The target was an ECF-subfamily RNA polymerase sigma-70 factor from Nocardioides, possibly just one domain of it.

Target sequence: MSPAVDESHVALVEALRQLPEAQRRALVLHHIADLSVHAVAAEVGVPEGTIKARLSRGRTALAVLLADPDDRPRGGLQEGASHA

Starting minibinder: SEVERLIEAALEKVRELKERADKHPNTEPFRAFARFFLRAIERYARKAEGRSEEEVIRRLERFFRVFFSIMKDLLEDLEEEQ

Folding the sequences together gives this model.
Amino acid sequence: MSPAVDESHVALVEALRQLPEAQRRALVLHHIADLSVHAVAAEVGVPEGTIKARLSRGRTALAVLLADPDDRPRGGLQEGASHA
Amino acid sequence: SEVERLIEAALEKVRELKERADKHPNTEPFRAFARFFLRAIERYARKAEGRSEEEVIRRLERFFRVFFSIMKDLLEDLEEEQ
């Protein structure tokens, strides 16, 4: 395994693990398993609007968690407690 | 090489998505993710592995698909807030 590929996968997995479970599951099903929002909603058993909200919040949180420390604003404190 | 062409196409697509994002306020989540993705691409391009070119291409294509899926939706989130 290339160290660069391994590092990126580890960072992605670690960031996903820091998200609230509902957001993590929606992201994994939609972006990694390539299910449509409709299919994710059916699988999880919630309305599509709920899935869309989870995905939107999860993508934002994921982006923050994956930010390079050199590129982040000085407010790099973890804020994920809002939905843990 | 074909790997290099795949990487170059990905970098150009990122630039195009960034240009669309720049038309909106509040681009920080998109930019943070784009920077992470660009760094991952650069690191991958610098490291040689004992893998076949076909395997490398398949892994890159899957990796790019997931990341571009996220980037496109982050961009759509920005556009819907307008």

All structures and binding outcomes here were computer predictions, not measurements.

## Variant 1

Adding A40L+R43A to the starting binder, the first template, brought a predicted loss of binding. On binder helix 2, A40 had only grazed target S8, while R43 had packed against target A4 and formed a salt bridge with E7. The variant could not be placed reliably, so crowding by leucine and loss of the bridge both remained possible causes.

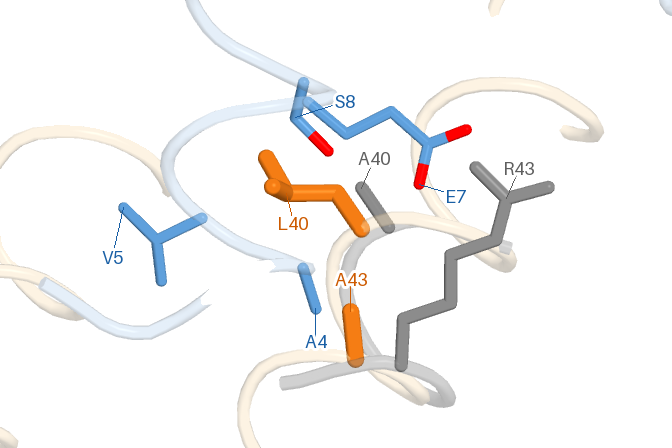
R43A and A40L laid onto the template's pose near target A4, V5, E7 and S8, with old side chains gray, new ones orange and target residues blue. These views use one predicted model apiece and draw its polar contacts as dashes; a bond that most other predictions lack is treated as absent in the text.

## Variant 2

Against the template, R43E+I70P was predicted to leave a far poorer binder, and its pose was uncertain. Glutamate put a negative charge where R43 had paired with the target's acidic E7. I70, on helix 3, had packed against target H31 and R59, and proline, lacking a backbone NH, probably disturbed that helix.

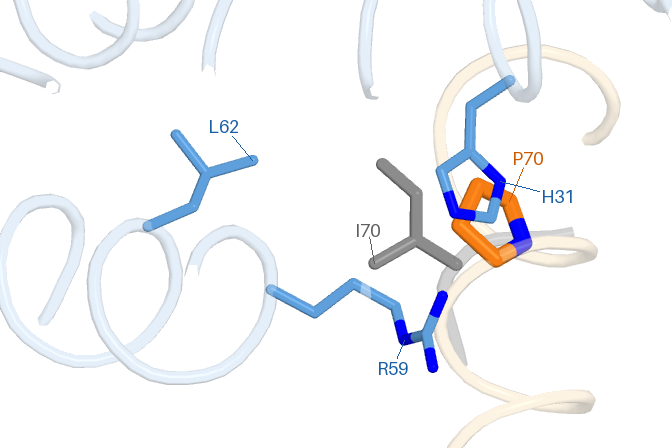
I70P laid onto the template's pose beside target H31, R59 and L62.

## Variant 3

The Y44R+D77G variant was modelled as a far worse binder than the template. Y44 had rested on target V5, and D77 had formed a salt bridge with target R59. No dependable pose emerged, but arginine would be a poor partner for valine, and glycine would remove the bridge and could loosen helix 3.

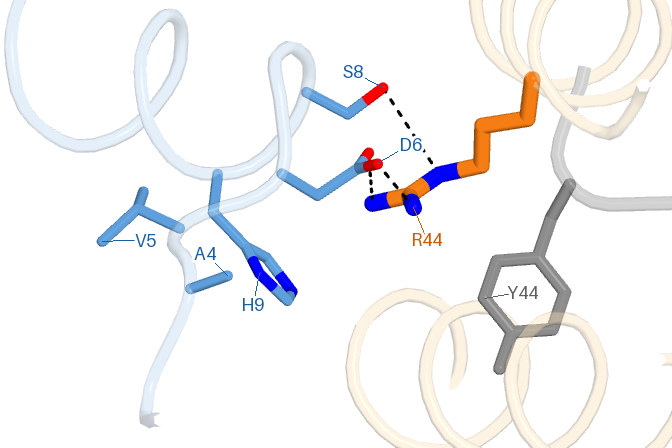
Y44R near target A4, V5, D6, S8 and H9.

## Variant 4

For R65H+S69N, the prediction was unfavorable. On helix 3, R65 had hydrogen-bonded to the backbone of target I32, and S69 to target H31. Both replacements can make hydrogen bonds, but their different reach may have spoiled the geometry; the pose was too uncertain to tell.

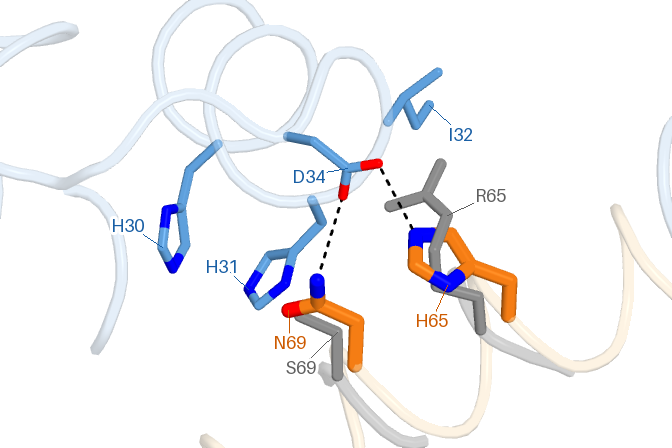
R65H and S69N near target H30, H31, I32 and D34.

## Variant 5

With E49R+D73V, binding was expected to weaken, and no clear pose was found. E49 had made no lasting target contact. D73, however, had hydrogen-bonded to target H30, packed against H31 and R59, and formed a salt bridge with R59. Valine can make neither polar interaction, so that swap was the likelier cause.

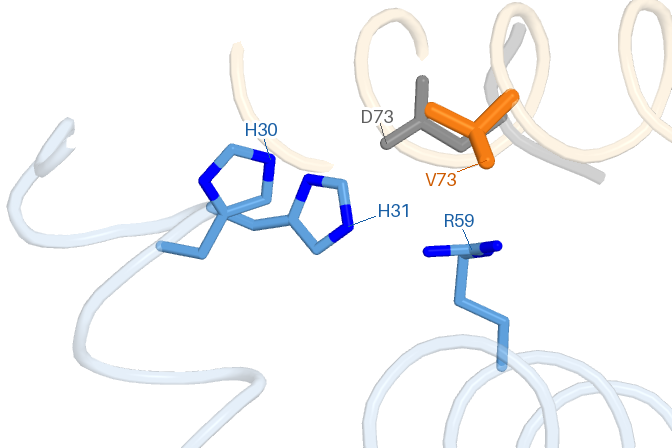
D73V beside target H30, H31 and R59.

## Variant 6

F33A+R65K was predicted to leave a poorer binder than the template. F33, on helix 2, had covered target A63 and L66, and alanine offered much less nonpolar surface. Lysine kept the charge of R65 but might have missed the backbone of target I32. With the pose unresolved, neither explanation could be checked.

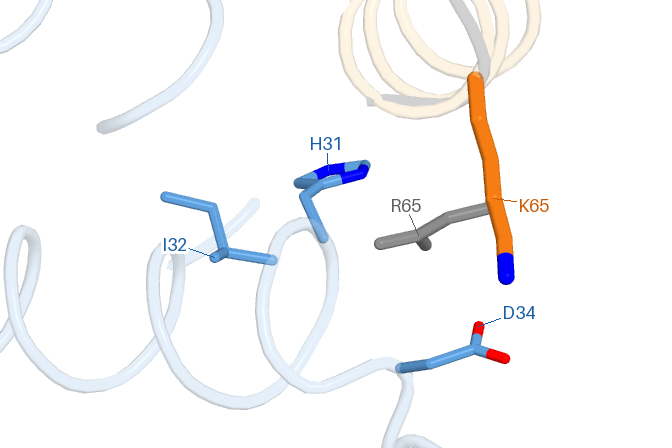
R65K near target H31, I32 and D34.

## Variant 7

The R43F+R65L variant also bound worse in the model, without a settled pose. Two arginines became hydrophobic residues, unable to form the salt bridge to target E7 or the hydrogen bond to the backbone of target I32. This was the third setback involving position 65, though each had included a second swap.

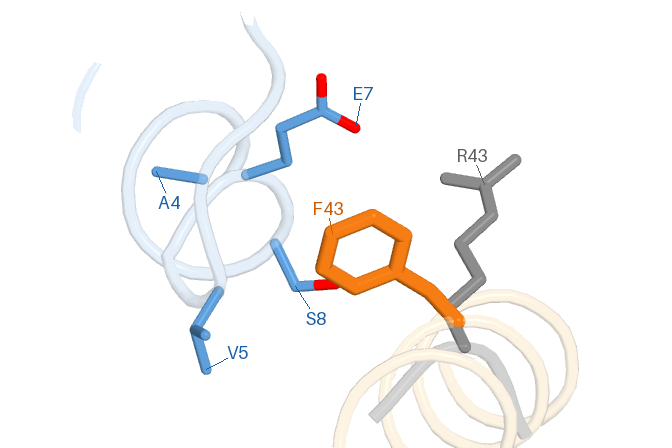
R43F near target A4, V5, E7 and S8.

## Variant 8

The computed verdict on R35Y+I70H was strongly unfavorable. R35, on helix 2, had lain against target D71, and I70 against target H31 and R59. The variant's placement was unreliable, but a polar, flat histidine may have fitted poorly where a branched hydrocarbon had sat. Tyrosine also removed a positive charge near an acid.

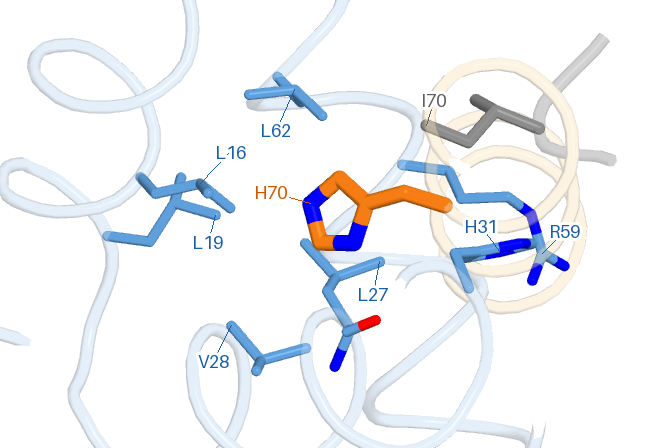
I70H laid onto the template's pose among target L27, V28, H31, R59 and L62.

## Variant 9

Taking on R51I+D77R led to a predicted loss of binding and an uncertain pose. R51, in a binder loop, had no steady contact to lose. The other swap replaced the acidic partner of target R59 with a like charge, making the lost salt bridge the more plausible explanation.

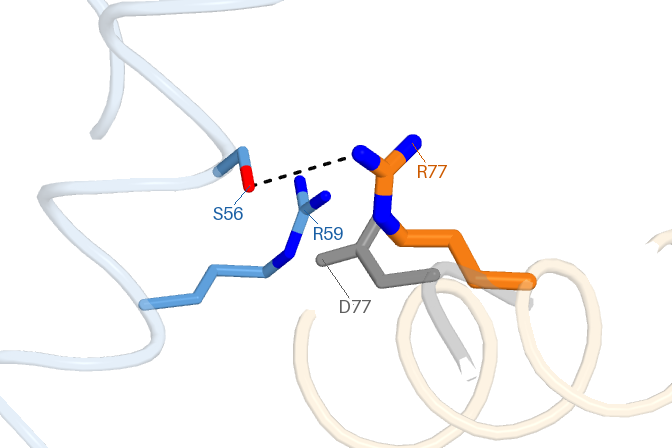
D77R near target S56 and R59.

## Variant 10

F33I+R51H was predicted to make a far better binder, and it became the template. Where F33 had packed on target A63 and L66, I33 packed on A63. H51 picked up a contact with target S2, and binder K47 gained one with target A4. Isoleucine may have let helix 2 settle more comfortably while staying hydrophobic, but neither swap could be credited alone.

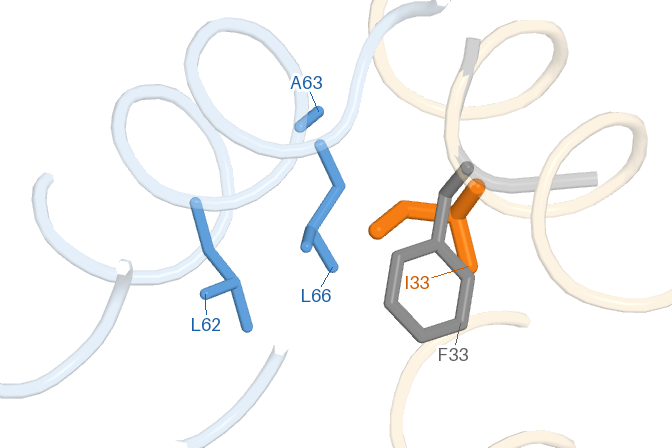
F33I beside target L62, A63 and L66.

## Variant 11

The H51N+D77P variant was modelled as far worse than the new template and could not be positioned with confidence. H51 had touched target S2, and D77 had paired with target R59. Proline both removed that charge and threatened helix 3, probably the heavier cost.

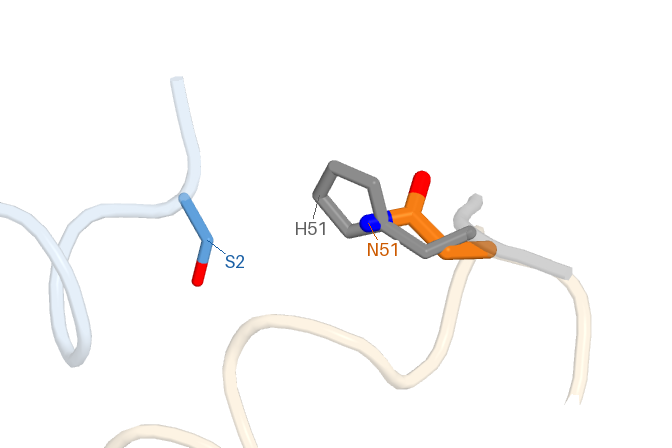
H51N laid onto the template's pose near target S2.

## Variant 12

For S52P+L74M, the prediction was favorable, and both swaps were carried forward. Loop position 52 had no steady target contact before or after, and M74 packed on target R59 as L74 had. Binder F63 gained a contact with target H9, while H51 lost target S2. The contacts did not clearly explain the gain. Proline may have stiffened the loop, or flexible methionine may have fitted better along the arginine.

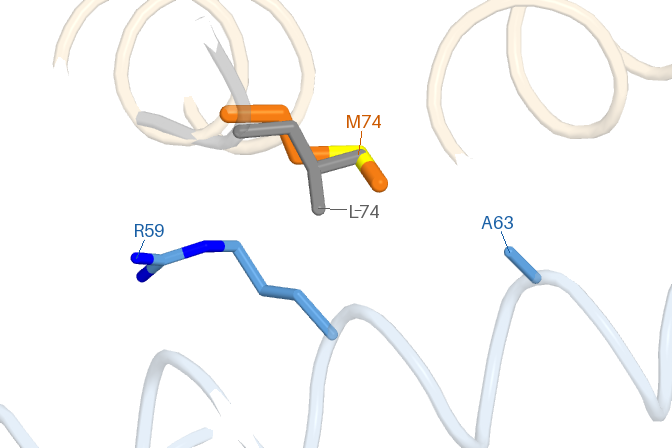
L74M beside target R59 and A63.

## Variant 13

With P29A+R59E, predicted binding was about unchanged, so the template stayed. Position 29 only brushed target T60 and A63 with either residue. The binder's own R59 had formed a salt bridge with target D6, whereas E59 packed on target V5. Binder R43 gained packing on target E7, and F63 lost target H9. The D6 bridge therefore seemed dispensable, or was offset by the new contacts.

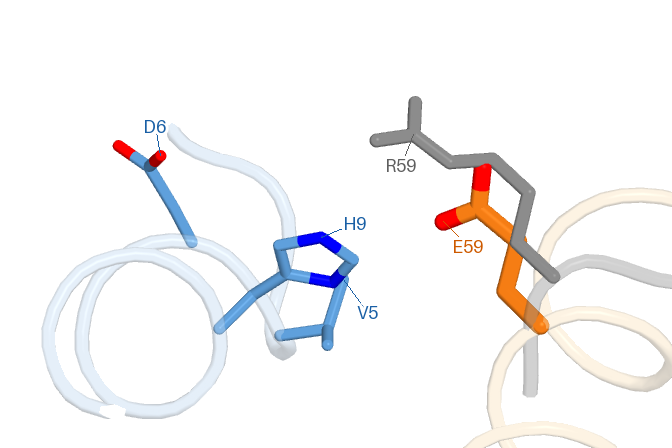
Binder R59E near target V5, D6 and H9.

## Variant 14

D22S+K47M was predicted to leave a better binder, and it became the template. Position 22, on helix 1, made no steady target contact in either form. On helix 2, K47 had packed on target A4, while M47 packed on target V5, a natural partner for an uncharged, greasy side chain. Binder R43 gained a hydrogen bond to target S8, and F63 lost target H9. The contacts pointed to methionine, although it was never tested alone.

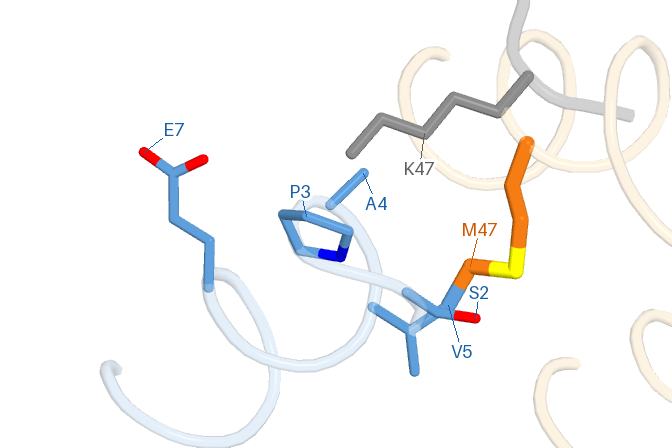
K47M near target S2, P3, A4, V5 and E7.

## Variant 15

The F36W+D77Y variant was expected to bind far worse than the template, and its pose was undetermined. F36, on helix 2, had nestled against target A11 and L66, where tryptophan may have been too bulky. Tyrosine gave up the salt bridge to target R59, as had every earlier swap at position 77.

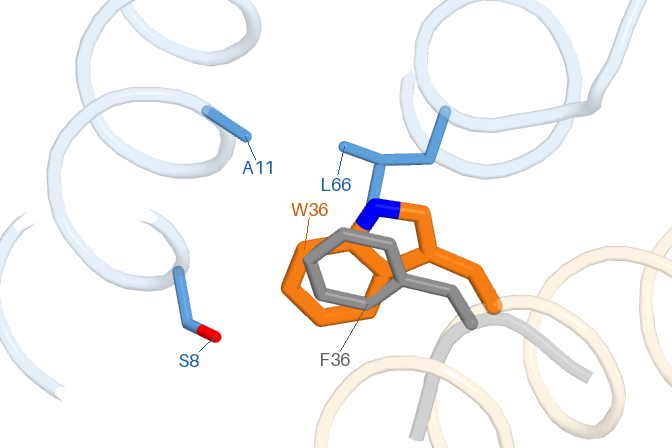
F36W beside target S8, A11 and L66.

## Variant 16

The computed effect of R43A+V66I was roughly neutral, and the template was kept. Alanine surrendered the salt bridge to target E7 and the hydrogen bond to S8, packing instead on target A4 and V5. I66, on helix 3, packed on target I32 as valine had. Binder R59 gained contact with target M1 and binder R65 a salt bridge with target D34, while F63 lost target S8. R43 thus appeared replaceable here, perhaps because other contacts compensated.

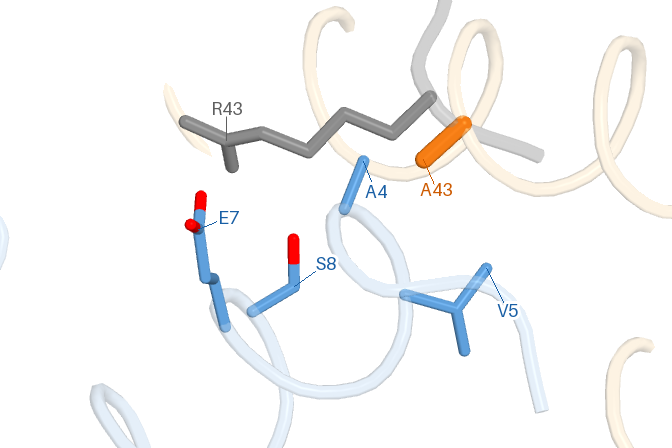
R43A near target A4, V5, E7 and S8.

## Variant 17

Adding E12R+A40L brought a predicted loss of binding. Position 12, on helix 1, had no steady target contact either way, and L40 only grazed target S8, like alanine. Binder F63 shifted from target S8 to H9, F67 lost target L66, and R43 lost its bridge to target E7. Leucine may have nudged its neighbors out of place, which would also fit variant 1.

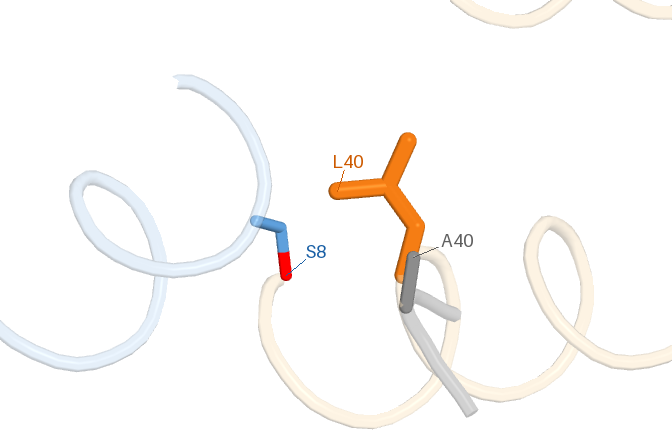
A40L beside target S8.

## The final design

The best design was variant 14, carrying D22S+F33I+K47M+R51H+S52P+L74M. It was predicted to bind far better than the start, with a confidently modelled interface.

Final sequence: SEVERLIEAALEKVRELKERASKHPNTEPFRAIARFFLRAIERYARMAEGHPEEEVIRRLERFFRVFFSIMKDMLEDLEEEQ

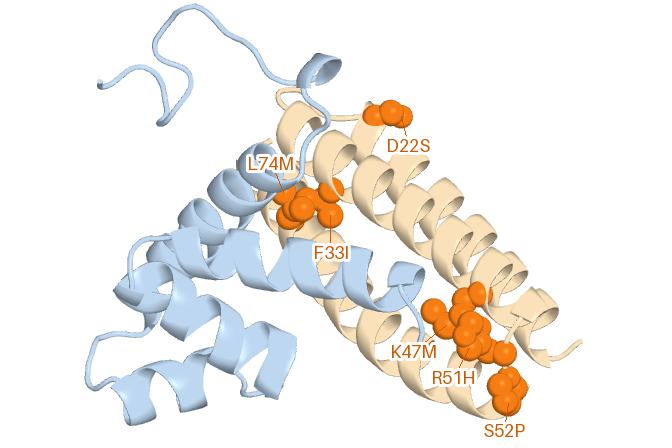
The whole final complex, with the target pale blue, the binder pale orange and side chains that differ from the start as orange spheres.

## What the target wanted

Since swaps always came in pairs, the preferences at single positions were inferences. On binder helix 2, the predictions favored nonpolar side chains of suitable size: I33 against target L62 and A63, F36 against target A11 and L66, and M47 against target V5. Position 40 fared best small, while R43 served target E7 and S8 but seemed replaceable.

On helix 3, they favored acids at 73 and 77 to pair with target R59, with hydrophobic I70 and M74 packed along it. Binder S69 and D73 supplied hydrogen bonds to target H31 and H30. Binder F63, V66 and F67 covered target S8, I32, and L12 with L66, respectively.

The predictions argued against removing either acid, putting proline or glycine into helix 3, placing histidine at 70, enlarging 36 or 40, or shrinking 33 to alanine. Every variant that replaced R65 also fared worse, so arginine remained the safer choice there.